# Ranked variants of an antibody Fv against a VRR-NUC domain-containing protein

Target sequence, from a VRR-NUC domain-containing protein: MTYEEMKAKYCGTNIRRKPKSEEHKIQASCIRWFRLQYPQLRNILFAVPNAARRSARNGAYMKEEGMLSGVADLILLKSNRFYGALCIEMKKPGEYQRTVQKEWQKECEAAGNKYVVCRSLDDFIKVVTDYLNNM

Starting Fv: VH: QVELVQSGAEVKKPGESLKISCKGSGYTFTHYNIGWVRQAPGKGLEWMGEINPNFDAIEYSPSFQGQVTISADKSISTAYLQWSSLKASDTAMYYCARGNIRGLALKYWGQGTLVTVSS VL: DIALTQPASVSGSPGQSITISCTGTSSDTDGLEPLSWYQQHPGKAPKLMIYEVSKRPSGVSNRFSGSKSGNTASLTISGLQAEDEADYYCSSGKENPYVRVFGGGTKLTVL

The predicted pose of the binder on its target:
Amino acid sequence: MTYEEMKAKYCGTNIRRKPKSEEHKIQASCIRWFRLQYPQLRNILFAVPNAARRSARNGAYMKEEGMLSGVADLILLKSNRFYGALCIEMKKPGEYQRTVQKEWQKECEAAGNKYVVCRSLDDFIKVVTDYLNNM
Amino acid sequence: QVELVQSGAEVKKPGESLKISCKGSGYTFTHYNIGWVRQAPGKGLEWMGEINPNFDAIEYSPSFQGQVTISADKSISTAYLQWSSLKASDTAMYYCARGNIRGLALKYWGQGTLVTVSS
Amino acid sequence: DIALTQPASVSGSPGQSITISCTGTSSDTDGLEPLSWYQQHPGKAPKLMIYEVSKRPSGVSNRFSGSKSGNTASLTISGLQAEDEADYYCSSGKENPYVRVFGGGTKLTVL
Repeated sequence: MTYEEMKAKYCGTNIRRKPKSEEHKIQASCIRWFRLQYPQLRNILFAVPNAARRSARNGAYMKEEGMLSGVADLILLKSNRFYGALCIEMKKPGEYQRTVQKEWQKECEAAGNKYVVCRSLDDFIKVVTDYLNNM
Repeated sequence: QVELVQSGAEVKKPGESLKISCKGSGYTFTHYNIGWVRQAPGKGLEWMGEINPNFDAIEYSPSFQGQVTISADKSISTAYLQWSSLKASDTAMYYCARGNIRGLALKYWGQGTLVTVSS
Repeated sequence: DIALTQPASVSGSPGQSITISCTGTSSDTDGLEPLSWYQQHPGKAPKLMIYEVSKRPSGVSNRFSGSKSGNTASLTISGLQAEDEADYYCSSGKENPYVRVFGGGTKLTVL
């Protein structure tokens, strides 16, 4: 199967239309809050794409382009007094990191960044405001 | 306790400049946005814009972009609103208000500065 | 592009409940968050009564409640008292373009 055939087969299917998960709803509210609270940083907080619709072939292709497993869901690319960036993993209440996420966390922190897990809008607000107020 | 204290009432003529102030106390000034809200006599509230003093980042309402300048001096915990050339239509009460991190609402308000512009 | 529409006036008798509506444009119903309500007595600064649609700050009577359905938010005041006579404003904003707005205000008269 050529790249163009694979692109045509997987693009435009209705499998992209999923019900909004609890995690999606929490993350969307966090992004909305952030953009209203810190409009000057609206382009500095961004999501890292995951491969939710990824086939095995698409996964290998994306890894060749530099995609990594276990990367945090959100990155705030703004330094503070102590850290180079803030990396945020979004989880539903009661969910925990997968092994690959824990491994990436260790490398992220060793590189001088802050990594946190947020399970609510309240968690996110506290983490972000604490981070940005340490300028 | 959180307090916002604004400069006193002003009586001005059209074409004059003016800078009014809003001094915050009882909290860390750089941790919160300060907004400016206009209320013309007998009229409703209008959001004019806001400043994040931590970043010196300013957002203006489209209705007020280019009409006023918002600024802050974080060394004295003070936000400012200024006009280079006042118009009679600038006659209004002007409030400063502090943003609330949770909910983005305006919980703390200054007492208001009445600006009267008449020939 | 976001606008908040309120009735110009509402009235009620002491002890009654009243509701003040605040309707946003239908093109962006999520733009009603964060929604807040303010009370303003004549000659006074506005006072925050409700934030995040339905939450009360400390010191605000539980007679005041907020709710939202679609692109319409409601402020409900139960057990009306004479001191509730004031102007009431809703406020919201949107992120793109960045803008915050107030509704046109509602004058509440207690008869």

Residues were numbered sequentially along each chain, not by an antibody scheme. H: and L: mark the binder's heavy and light chains, and unprefixed residues belong to the target. Structures and effects alike came from computation, not experiment.

The site centred on a helix bearing W33, R35, L36 and Q37, the following loop (Y38, P39, Q40), and a helical stretch bearing I125, T129, L132 and N133. In the starting Fv, the light chain lay around L36, CDR-H2 covered the loop, and CDR-H3 reached across both helical segments. Each mutant was compared with the working design, meaning the best design up to that point.

## 1. H:G99->K

Of the starting Fv and the H:G99->K mutant, the mutant was the better predicted binder. This CDR-H3 glycine had made no steady contact, whereas lysine hydrogen-bonded to the L36 backbone and lay against Q37. L:Y98 lost its own bond to that backbone, so the benefit probably reflected a charged donor taking over while adding packing. The swap was carried forward.

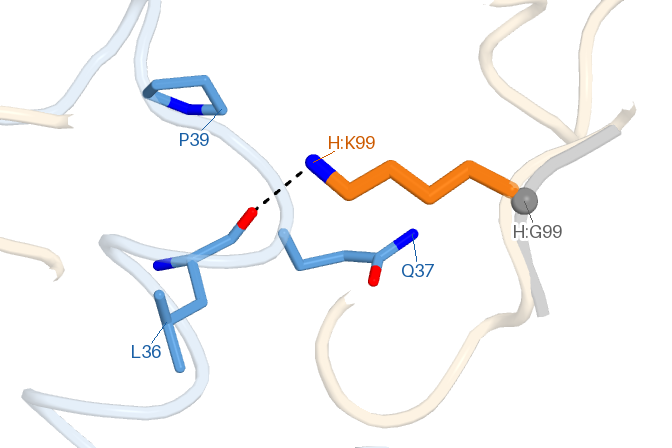
H:G99->K beside L36, Q37 and P39, with the old binder laid onto the new pose; close-ups show old side chains in gray, new ones in orange and target residues in blue. Dashes in these pictures mark polar contacts in a single prediction; the description keeps to bonds found in a majority of the models.

## 2. H:H31->T

Predicted binding after H:H31->T was weaker. Like the CDR-H1 histidine, threonine rested against N133, and it added a hydrogen bond there. However, L:D30 lost its salt bridge to K20, and L:L32 lost its backbone bond to R32 and its contact with W33. These distant losses may have outweighed the local gain. Histidine was retained.

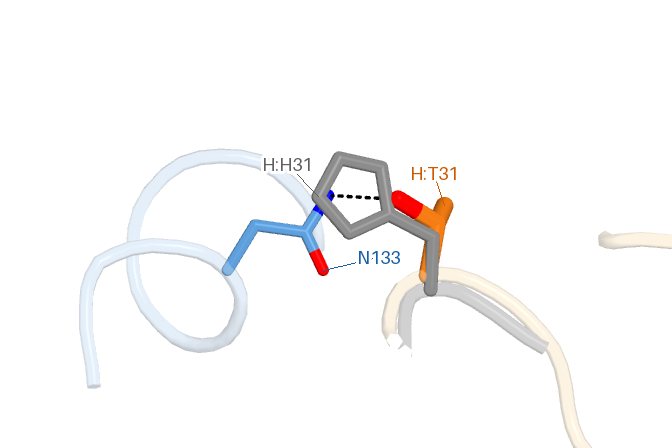
H:H31->T beside N133.

## 3. L:G93->A

The takeaway for L:G93->A was that modelled binding improved. Glycine at this CDR-L3 position had no steady contact, and alanine only grazed R32 and L36, too little to explain the result. Alanine allows fewer backbone conformations than glycine and may have steadied the loop. The swap joined H:G99->K in the working design.

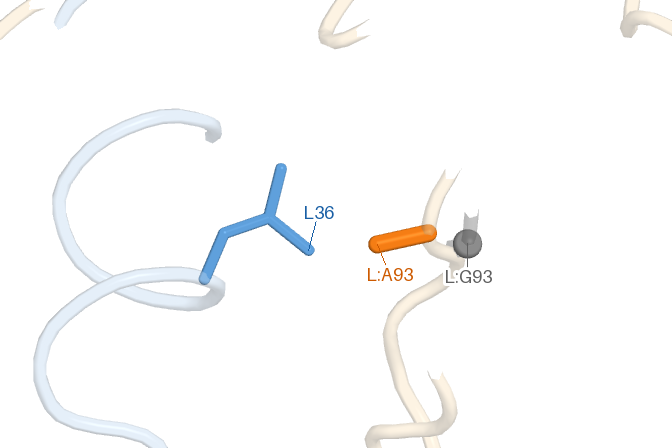
L:G93->A near L36.

## 4. L:N96->E

Our calculations indicated that L:N96->E was neutral toward complex formation. The CDR-L3 asparagine had hydrogen-bonded to R42, while glutamate merely brushed it, forming no salt bridge despite the opposite charges. The original bond apparently contributed little, as is common when water can replace a polar partner. The swap was not adopted.

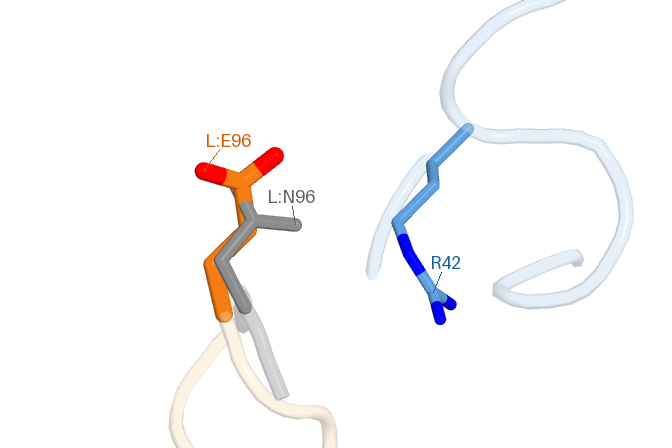
L:N96->E beside R42.

## 5. L:P34->W

Between the working design and the L:P34->W mutant, neither was predicted to bind better. Proline in CDR-L1 had contacted R32 and L36; tryptophan contacted W33 and L36. The backbones of H:N100 and H:I101 gained hydrogen bonds to Q37, but L:D30 exchanged its K20 salt bridge for contact with R32, and L:L32 let go of R32 and W33. Gains and losses seemed to cancel, and proline stayed.

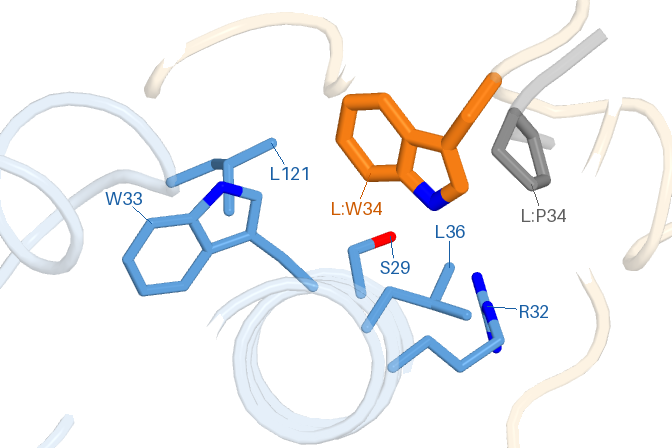
L:P34->W among S29, R32, W33, L36 and L121.

## 6. H:L104->Q and L:E33->L

After H:L104->Q and L:E33->L, computed binding was weaker. In CDR-H3, leucine had fitted against W33, L36 and Q37; glutamine kept L36 and hydrogen-bonded to Q37 but lost W33. In CDR-L1, replacing glutamate removed a salt bridge to R32 and supplied no steady contact. Lost nonpolar packing or lost charge pairing could each have been responsible, and other contacts also shifted. Neither swap was kept.

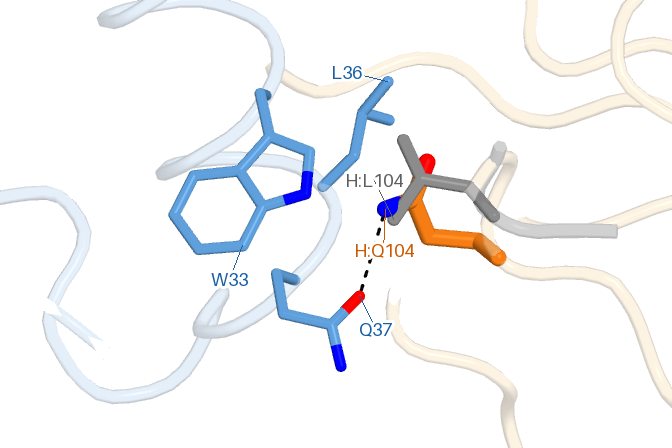
H:L104->Q beside W33, L36 and Q37.

## 7. H:K99->L

For H:K99->L, the upshot was that predicted binding deteriorated. Lysine's bond to the L36 backbone and its contact with Q37 disappeared, and leucine found no steady partner. Like the original glycine, leucine has no side-chain donor for a backbone carbonyl, suggesting that this position needed reach and a polar tip more than bulk. Lysine remained.

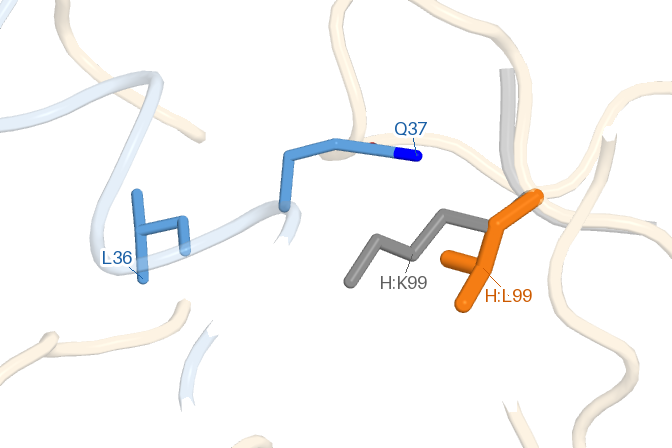
H:K99->L near L36 and Q37.

## 8. L:T29->E

The calculations indicated that L:T29->E neither favored nor disfavored the complex. This CDR-L1 threonine had leaned on R32, whereas glutamate made no lasting contact with the target. The threonine contact therefore appeared dispensable, and the added charge went unpaired. The working design was unchanged.

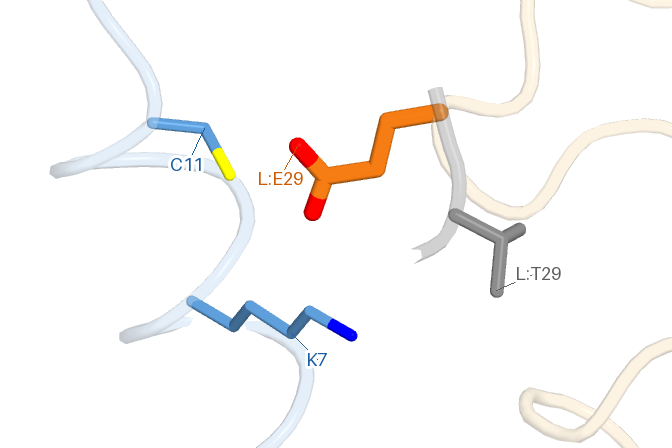
L:T29->E with K7 and C11, the old binder laid onto the new pose.

## 9. L:T29->W

Of the working design and the L:T29->W mutant, the working design was the better predicted binder. Tryptophan, like glutamate, gave up the R32 contact without replacing it. Here, though, the salt bridge from L:D30 to K20 and the contact of L:L32 with W33 also went, so the bulky ring may have disturbed its CDR-L1 neighbours. Threonine was kept.

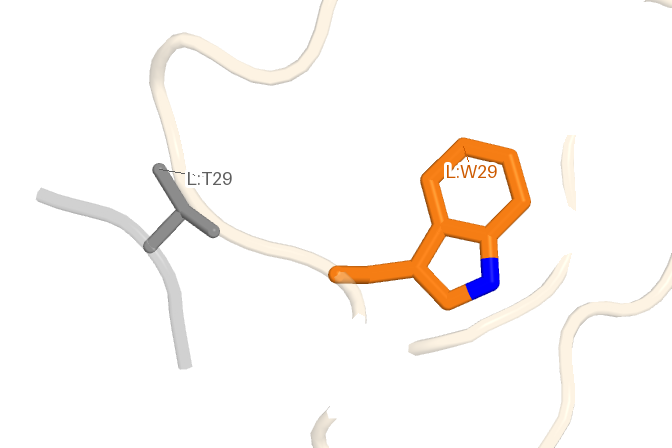
L:T29->W with the old binder laid onto the new pose and no target residue near enough to draw.

## 10. H:A57->N and H:L104->S

Modelled binding after H:A57->N and H:L104->S was far weaker. In CDR-H2, asparagine preserved alanine's contact with Q40 and added a bond to its backbone. Serine retained leucine's contact with L36 but not with W33 or Q37, and contacts elsewhere with M135, L121 and K20 were lost. Together with mutant 6, this suggested a need for a sizeable nonpolar side chain at H:104, although neither mutant isolated that position. Both swaps were discarded.

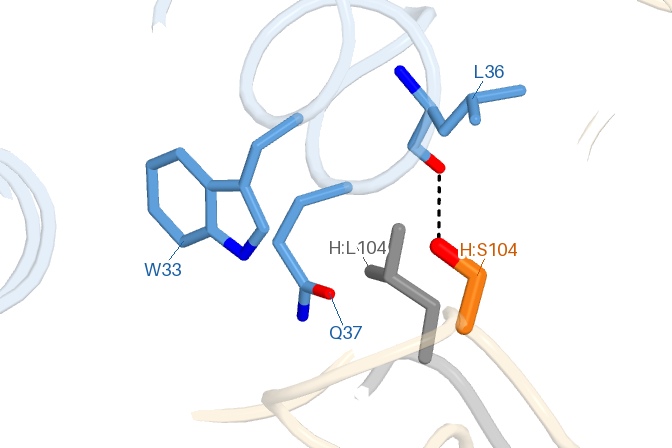
H:L104->S beside W33, L36 and Q37.

## 11. L:D30->E and L:E95->Y

The takeaway for L:D30->E with L:E95->Y was a decline in predicted binding. The CDR-L1 aspartate had formed a salt bridge with K20 and a hydrogen bond with H24; the longer glutamate simply lay against R32. In CDR-L3, tyrosine covered R32, R35 and L36 but forfeited glutamate's salt bridge to R32, and L:L32 lost its backbone bond to that arginine. Added packing apparently did not repay the polar losses, and the pair was dropped.

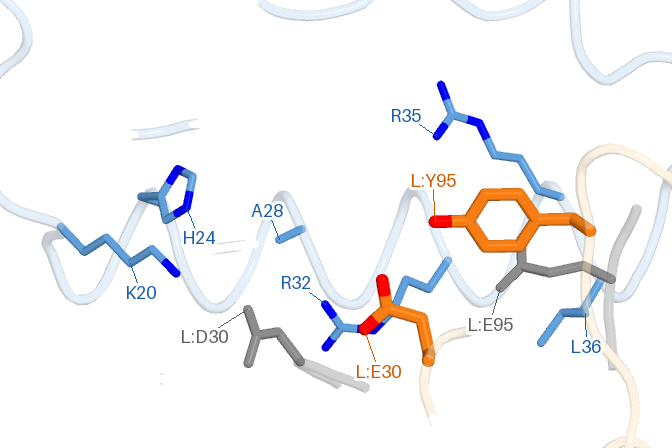
L:E95->Y and L:D30->E with K20, H24, R32, R35 and L36.

## 12. H:N54->S

Our calculations indicated that H:N54->S disfavored complex formation. Asparagine in CDR-H2 had hydrogen-bonded to the L132 backbone, whereas the shorter serine only skimmed M135. Neighbouring H:F55 also lost contact with Y38 and L132, suggesting that the bond had helped to seat its ring. A new bond from H:K99 to the Q37 backbone did not offset the losses, and asparagine stayed.

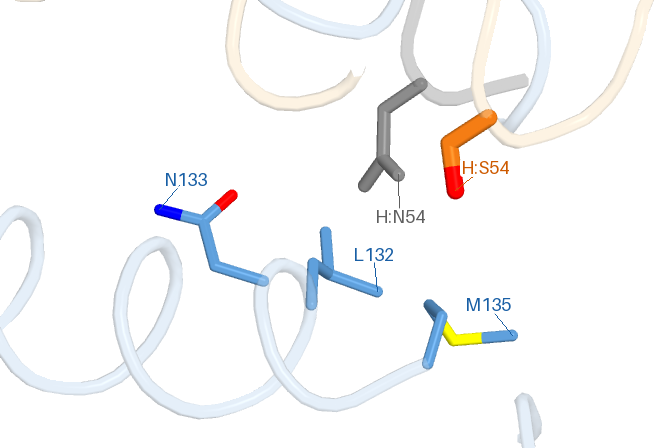
H:N54->S near L132, N133 and M135.

## 13. H:N52->M

Compared with the H:N52->M mutant, the working design was expected to bind better. This CDR-H2 asparagine had made only glancing contact with Y38 and Q40. Methionine settled against Y38 and L41, while H:N54 gained contact with M135 and H:K99 a bond to the Q37 backbone. These gains did not explain the result. The swap was rejected.

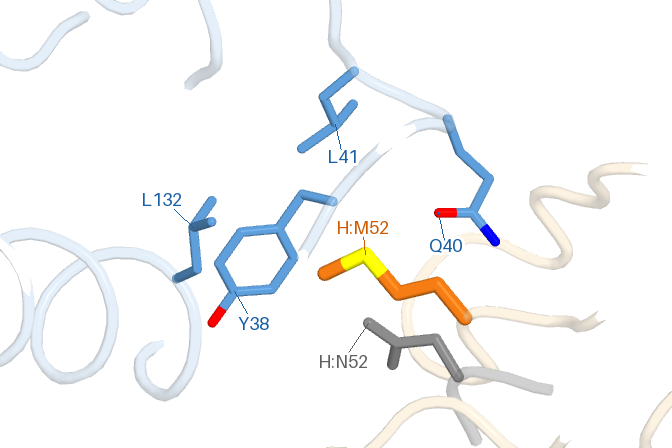
H:N52->M among Y38, Q40, L41 and L132.

## 14. H:R102->S and L:P34->F

Predicted binding after H:R102->S and L:P34->F was stronger. The CDR-H3 arginine had contacted L121 and I125 and formed a salt bridge with D122; serine scarcely reached I125. Phenylalanine kept proline's contacts with R32 and L36 and extended to W33 and L121. Hydrogen bonds appeared from H:N33 to Q37 and from L:E33 to S29, while L:D30 lost its K20 salt bridge and L:L32 its hold on R32 and W33.

The phenyl ring plausibly suited the nonpolar patch of W33, L36 and L121. However, tryptophan at L:34 had been neutral with H:R102 present, so ring size, removal of the arginine or both could have mattered. Both swaps were carried forward.

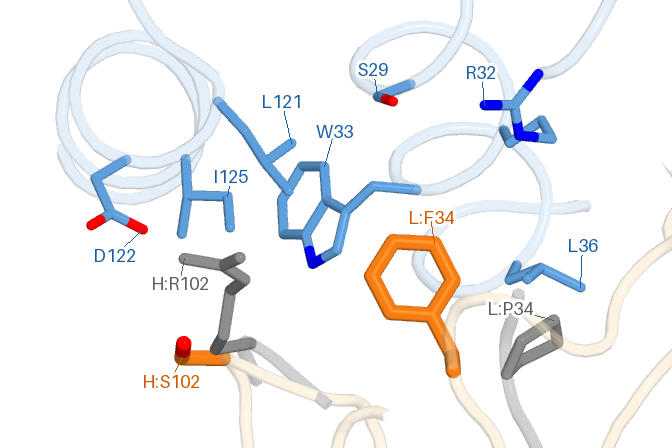
L:P34->F and H:R102->S with R32, W33, L36, L121, D122 and I125.

## 15. L:N96->W

For L:N96->W, the upshot was that computed binding held steady. Tryptophan lay against R42, as asparagine did in this working design, and the backbone of L:E95 lost its bond to R42. With glutamate also neutral here, the position appeared tolerant of both size and charge. Asparagine was retained.

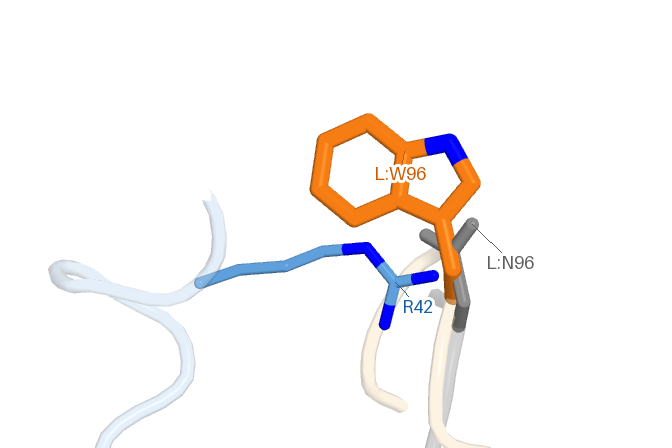
L:N96->W beside R42.

## 16. L:F34->T and L:K94->E

The calculations indicated that L:F34->T with L:K94->E disfavored the complex. Phenylalanine had spanned R32, W33, L36 and L121, whereas threonine only brushed L36. The bonds from H:N33 to Q37 and L:E33 to S29 also vanished. In CDR-L3, lysine and glutamate at L:94 both just grazed L36. Loss of the ring was thus the likelier cause, though an effect of the charge reversal was not excluded. Neither swap was adopted.

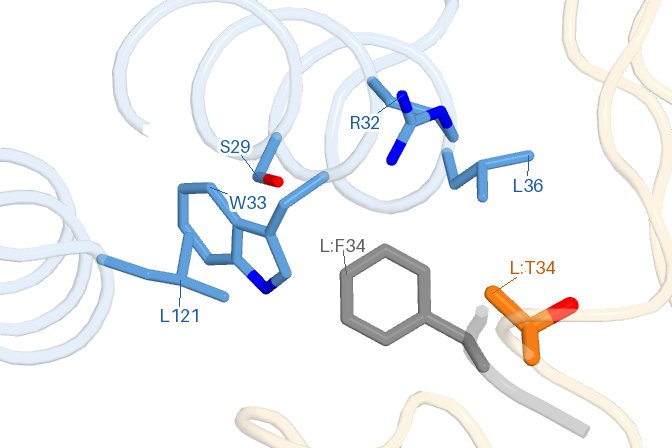
L:F34->T among S29, R32, W33, L36 and L121.

## 17. H:I101->N

Of the working design and the H:I101->N mutant, the working design was by far the better predicted binder. The CDR-H3 isoleucine had rested on T129 while its backbone hydrogen-bonded to W33. Asparagine lost both interactions and hardly reached I125. H:N33 and L:E95 also lost hydrogen bonds, and L:E52 came near the like-charged D122. The branched nonpolar side chain had probably held the loop in its bonding position, and isoleucine was kept.

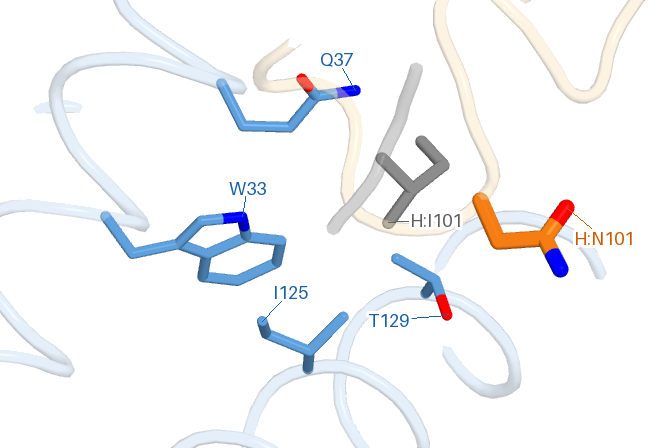
H:I101->N with W33, Q37, I125 and T129.

## The best design and what the predictions favored

The best design combined H:G99->K, H:R102->S, L:P34->F and L:G93->A. It was predicted to bind far better than the starting Fv, and its interface was modelled with confidence.

Final Fv: VH: QVELVQSGAEVKKPGESLKISCKGSGYTFTHYNIGWVRQAPGKGLEWMGEINPNFDAIEYSPSFQGQVTISADKSISTAYLQWSSLKASDTAMYYCARKNISGLALKYWGQGTLVTVSS VL: DIALTQPASVSGSPGQSITISCTGTSSDTDGLEFLSWYQQHPGKAPKLMIYEVSKRPSGVSNRFSGSKSGNTASLTISGLQAEDEADYYCSSAKENPYVRVFGGGTKLTVL

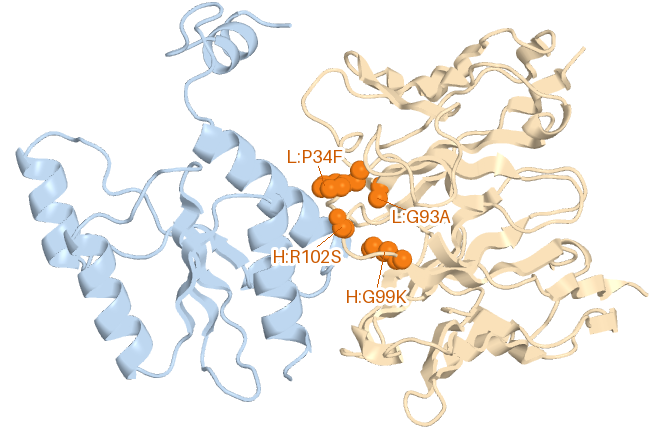
The final complex, with the target in pale blue, the binder in pale orange and side chains that differ from the start as orange spheres.

The predictions favored nonpolar cover for the target's helices: isoleucine at H:101 against T129, leucine at H:104 over W33 and L36, and phenylalanine at L:34 reaching L121, accompanied by serine at H:102. Of these choices, only isoleucine was supported by a single swap. They also favored donors long enough to reach the target backbone, namely lysine at H:99 for L36 and asparagine at H:54 for L132, next to the ring of H:F55. Alanine was preferred to glycine at L:93. Glutamates at L:33 and L:95 complemented R32 and R35, although their support came from paired swaps.

L:96 tolerated both substitutes tried, and L:29 accepted glutamate but not tryptophan. The predictions argued against polar replacements in the nonpolar core, loss of the backbone-directed donors or the acidic partners of the arginines, and threonine at H:31 or methionine at H:52, where extra local contacts came with weaker modelled binding.